Scientist: The target is a barstar (barnase inhibitor) domain-containing protein: MTELVVTLDLDGVKDKAGLMDRCAETLELPDWFGRNWDALADSLADPSVWPAEAADGLLVVVRNWQPYAKARPEEWEIAQEVFSAAVDRAPSLTVMLALGGSS

Our starting nanobody, numbered sequentially like the target, is: QVQLQESGGGLVQAGGSLRLSCAASGRTFSNYAMGWYRQAPGKEREFVATINRINLPMYADSVKGRFTISRDNAKNTVYLQMNSLKPEDTAVYYCAAFEDRLSSYYPDRADEYDYWGQGTQVTVSS

Colleague: The structures and the effects judged at their interfaces are all computed, not measured.

Scientist: What does Y105W do in the binder's CDR3?

Colleague: It ranks about the same, so we keep tyrosine. Either ring rests against target K70, and the larger one finds no new partner.

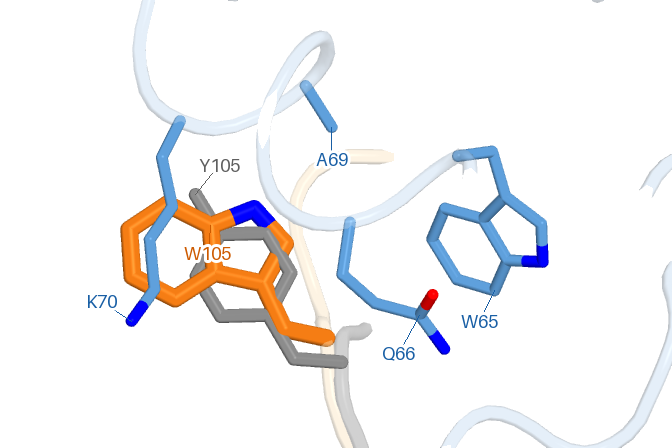
Y105W, with the old side chain gray, the new one orange, and target W65, Q66, A69 and K70 blue. Throughout, dashed lines are the polar contacts of just the one model drawn; the text follows the consensus of the predictions, so the two can differ.

Scientist: And Y105P with M58L in CDR2?

Colleague: This mutant comes out ahead in the prediction and becomes the working design. L58 keeps methionine's hydrophobic contacts with target W65, L97 and L99 and adds A98. P105 still meets target K70 and gains a backbone hydrogen bond to Q66. Elsewhere, binder Y59 pairs backbones with target L97, binder D61 forms a salt bridge with target R63, and binder P107 reaches target W65. Either change could be responsible.

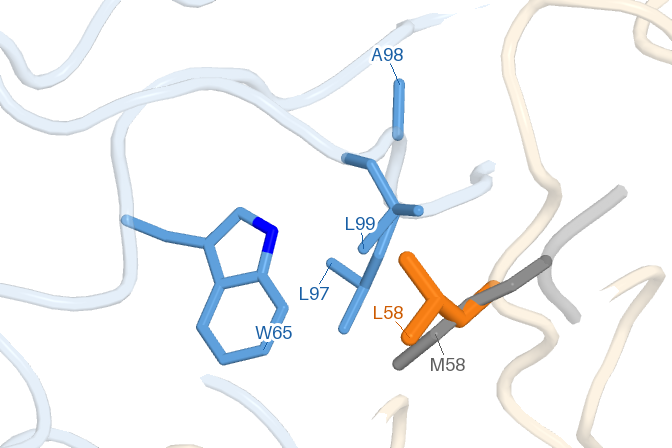
M58L beside target W65, L97, A98 and L99.

Scientist: What about L56H with L58V?

Colleague: It ranks far worse, and both leucines stay. L56 lies against target Q80, F83 and V95, while L58 covers the patch around W65. The mutant cannot be placed reliably, but a polar histidine and a shorter valine plausibly suit these largely nonpolar surfaces poorly.

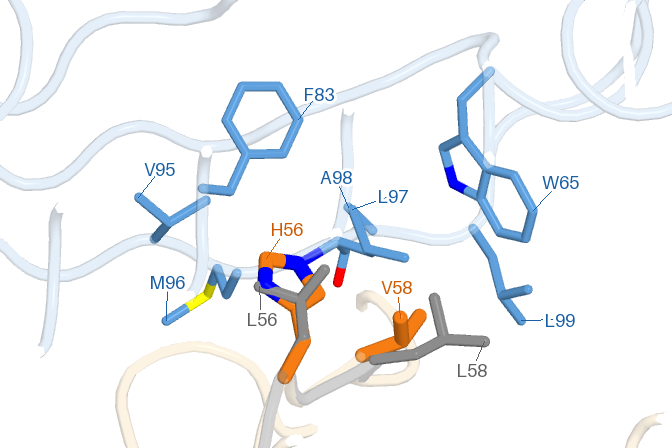
L56H and L58V laid onto the earlier pose, with target W65, F83, V95, L97 and L99.

Scientist: Suppose L56H comes with L58S instead?

Colleague: That is expected to reduce affinity sharply, again without a dependable pose. Small, polar serine would offer target W65 and L97 little cover, though the shared histidine might account for both results.

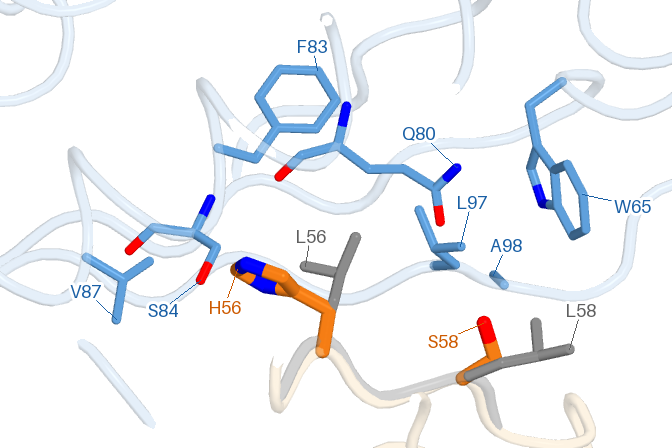
L56H and L58S overlaid on the earlier pose, with target W65, Q80, F83 and L97.

Scientist: How do I54L and L58Y fare together?

Colleague: They come out about level, so the working design stands. L54 keeps isoleucine's contacts with target Q80 and E81 and the backbone hydrogen bond to S84, but loses the packing against S84. Y58 holds target W65, L97 and L99 without A98. Binder L102 gains contacts with target W76 and Q80, perhaps offsetting lost polar links to target L97, R63 and Q66.

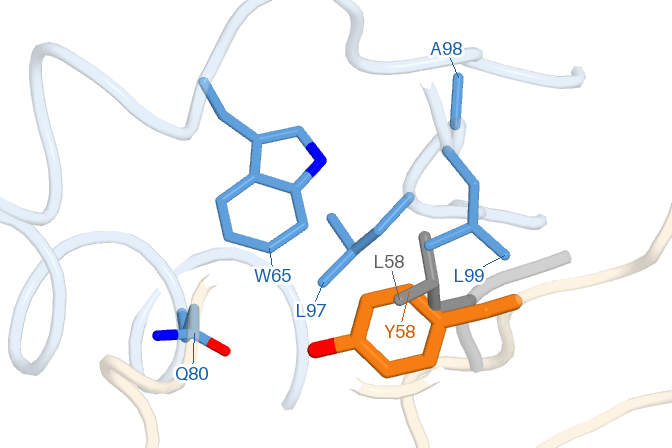
L58Y among target W65, Q80, L97, A98 and L99.

Scientist: What happens with Y59M alone?

Colleague: The predicted effect is positive, and we carry it forward. Like tyrosine, methionine leans on target M96 and pairs backbones with L97, although the backbone bond to target L99 drops out. Binder Y106 also gains contact with target Q66. A flexible side chain may fit better against this strand, but the contacts don't clearly explain the gain.

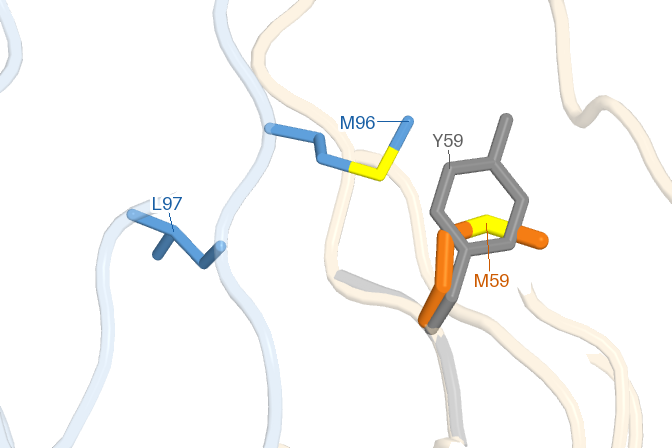
Y59M next to target M96 and L97.

Scientist: And N52H with I54N?

Colleague: That mutant falls far behind in the prediction. Binder N52 hydrogen-bonds to target Q80, whereas histidine only grazes Q80 and L97. N54 retains its hold on target S84 but loses isoleucine's contacts with Q80 and E81. Both changes appear to loosen the grip on this helix, and neither is kept.

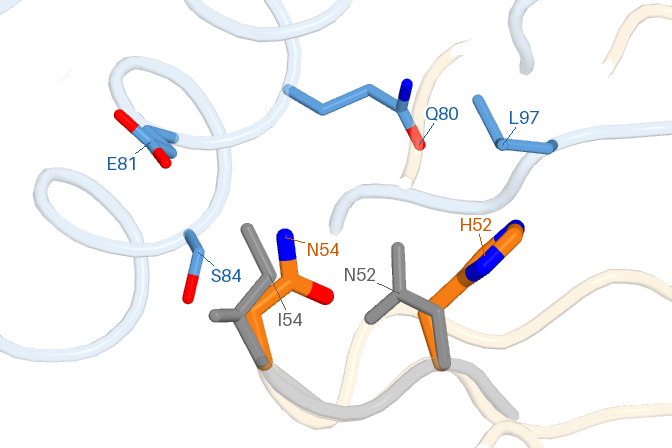
N52H and I54N with target Q80, E81, S84 and L97.

Scientist: What about L58F with P107L?

Colleague: The pair is expected to enhance affinity and joins the working design. F58 contacts target W65, L97 and L99, giving up A98, while L107 only brushes the W65 that proline rested against. Binder D61 gains a backbone pairing with target L99, and binder Y106 moves from target Q66 to K70. An aromatic ring may fill the hydrophobic patch well, but nothing separates its contribution from that of P107L.

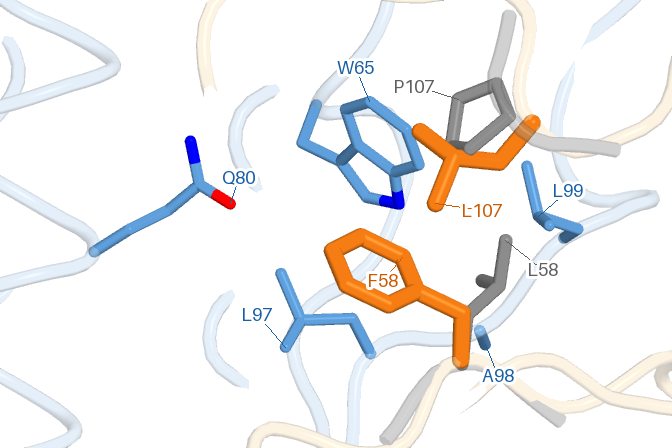
L58F and P107L with target W65, Q80, L97, A98 and L99.

Scientist: How about L102I and D108E in CDR3?

Colleague: They rank worse and are left out. Isoleucine preserves leucine's contact with target E77 and the backbone hydrogen bond to Q80. E108 still touches target L99, but trades aspartate's hydrogen bond with Q66 for one to the backbone of G100. That trade may be unfavorable, or isoleucine's branching may strain the loop.

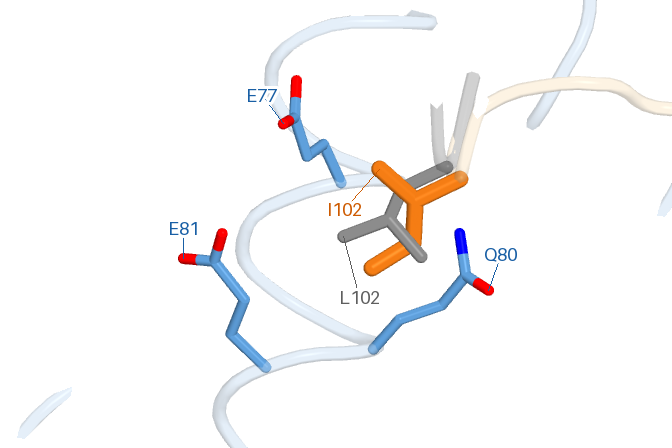
L102I near target E77, Q80 and E81.

Scientist: And I54N with M59Y?

Colleague: The predicted effect is strongly negative, with no trustworthy pose to inspect. Asparagine replaces the hydrophobic side chain lying along target Q80, E81 and S84, and tyrosine undoes the earlier gain beside target M96. Both probably contribute, so I54 and M59 remain.

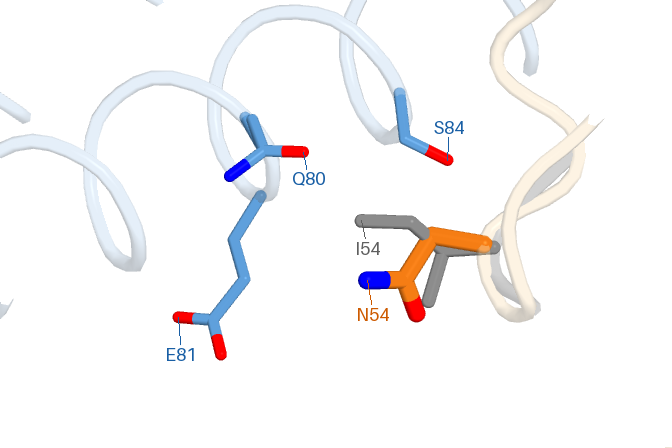
I54N laid onto the earlier pose, with target Q80, E81 and S84.

Scientist: What does L56F do alongside L102I?

Colleague: The mutant ranks far worse, and its placement is uncertain. In the working design, L56 nestles among target Q80, F83, S84 and L97, where phenylalanine may be too bulky. However, L102I, beside target E77, also appears in another unfavorable pair and could share the blame.

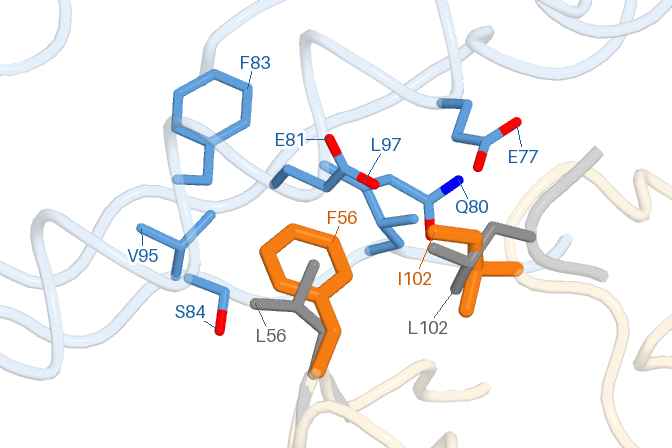
L56F and L102I with target E77, Q80, F83, S84 and L97.

Scientist: And P57L with Y106E?

Colleague: Expect a large drop in affinity. L57 keeps the backbone pairing with target L97 but loses proline's contacts with V95 and M96. E106 stays against target K70, as tyrosine does, and adds a salt bridge. One reading is that this charge pair cannot repay the loss of proline's fit and rigidity.

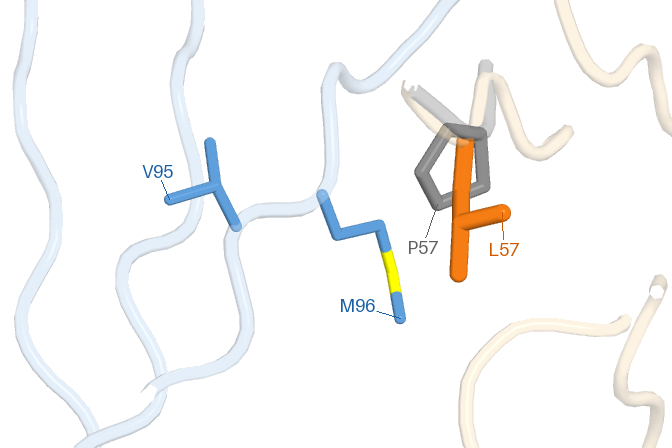
P57L beside target V95 and M96.

Scientist: What if P57L is paired with L56H?

Colleague: That comes out far behind in the prediction, leaving the working design unchanged. No pose is reliable enough to give new contacts. The original leucine and proline together span the target's helix at F83 and its strand from V95 to L97, so replacing both probably disrupts a central anchor.

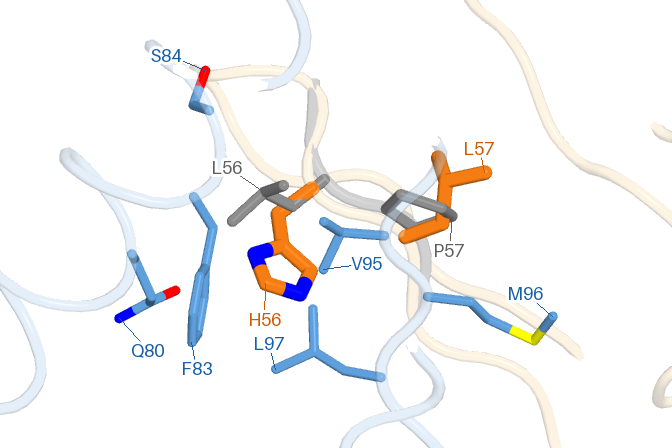
L56H and P57L overlaid on the earlier pose, with target Q80, F83, V95, M96 and L97.

Scientist: How does I54K fare by itself?

Colleague: It ranks far worse, so isoleucine stays. Lysine forms salt bridges with target E77 and E81, keeping contact with Q80 and the backbone bond to S84. But the pose shifts: binder F47 leaves target L99, binder F58 leaves target W65, and binder M59 loses its backbone pairing with target L97. Matching the local charge seems to cost more elsewhere than it earns.

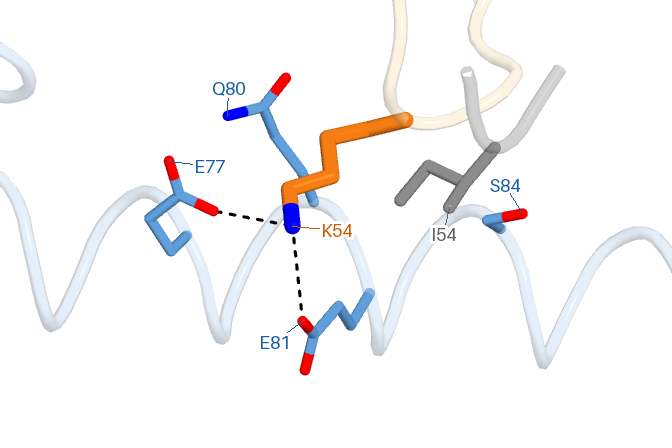
I54K with target E77, Q80, E81 and S84.

Scientist: What about M59Y with F98K?

Colleague: The predicted effect is large and negative, and neither is adopted. Y59 makes the same contacts as methionine with target M96, L97 and L99, though binder D61 loses its backbone bond to target L99. Neither residue at binder position 98 touches the target consistently, so contacts explain little. Lysine might disturb the support for CDR3, adding to the cost of restoring tyrosine.

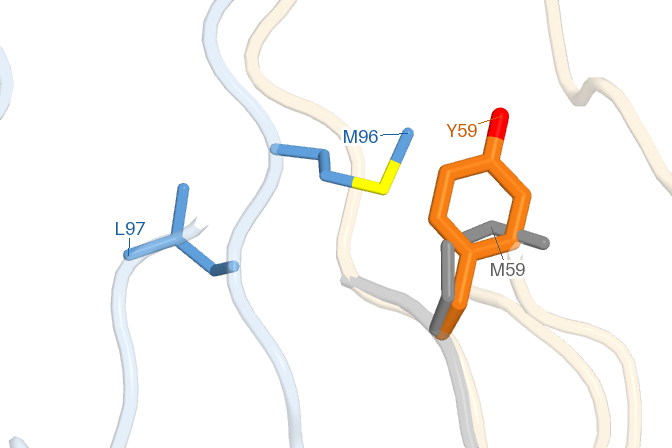
M59Y next to target M96 and L97.

Scientist: And P105I?

Colleague: Predicted affinity is essentially unchanged, and we keep proline. Isoleucine contacts target W65 and A69 as well as K70, but lacks proline's backbone hydrogen bond to Q66. Binder D108 also loses its bond to target Q66, and binder Y106 leaves target K70. The gains and losses seem to cancel.

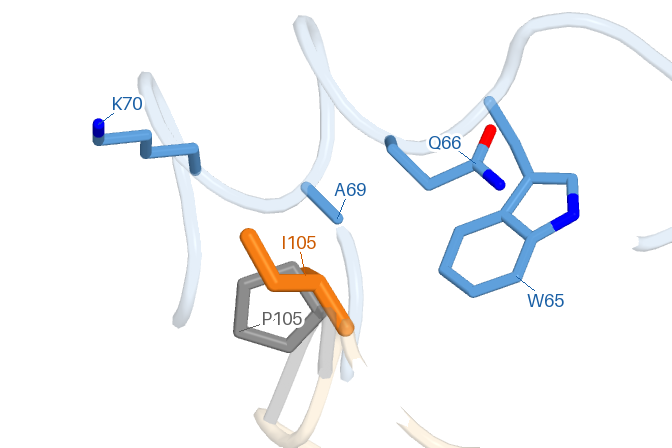
P105I among target W65, Q66, A69 and K70.

Scientist: Which design is best overall?

Colleague: The one carrying M58F, Y59M, Y105P and P107L, which ranks far better than the start and has a confidently predicted interface: QVQLQESGGGLVQAGGSLRLSCAASGRTFSNYAMGWYRQAPGKEREFVATINRINLPFMADSVKGRFTISRDNAKNTVYLQMNSLKPEDTAVYYCAAFEDRLSSPYLDRADEYDYWGQGTQVTVSS

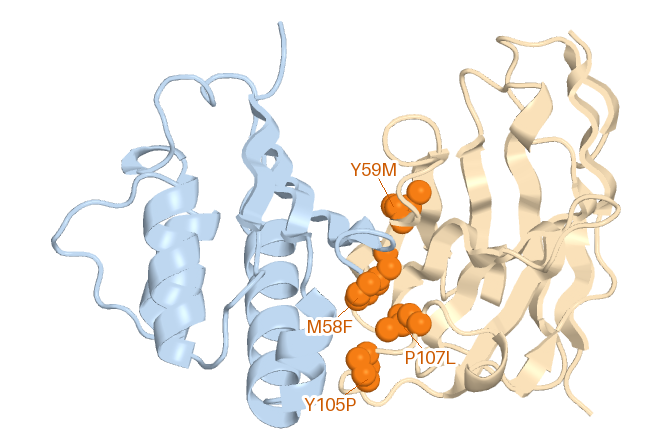
The final complex, with the target pale blue, the binder pale orange, and side chains that differ from the start as orange spheres.

Scientist: So what does this target want from a binder?

Colleague: The predictions favor a largely hydrophobic CDR2, with binder P57, M59 and nearby D61 pairing backbones with the target strand at L97 and L99. They favor an aliphatic residue at binder position 54 and leucine at 56 against the helix, with N52 hydrogen-bonding to target Q80. Binder position 58 suits leucine or an aromatic ring over target W65, L97 and L99, and 59 prefers methionine to tyrosine. In CDR3, L102 and D108 supply hydrogen bonds to target Q80 and Q66, while position 105 tolerates several side chains.

The predictions argue against lysine at binder position 54, despite its salt bridges. With less certainty, because the changes come in pairs, they also disfavor histidine at 52, asparagine at 54, histidine or phenylalanine at 56, leucine at 57, small residues at 58 and lysine at 98.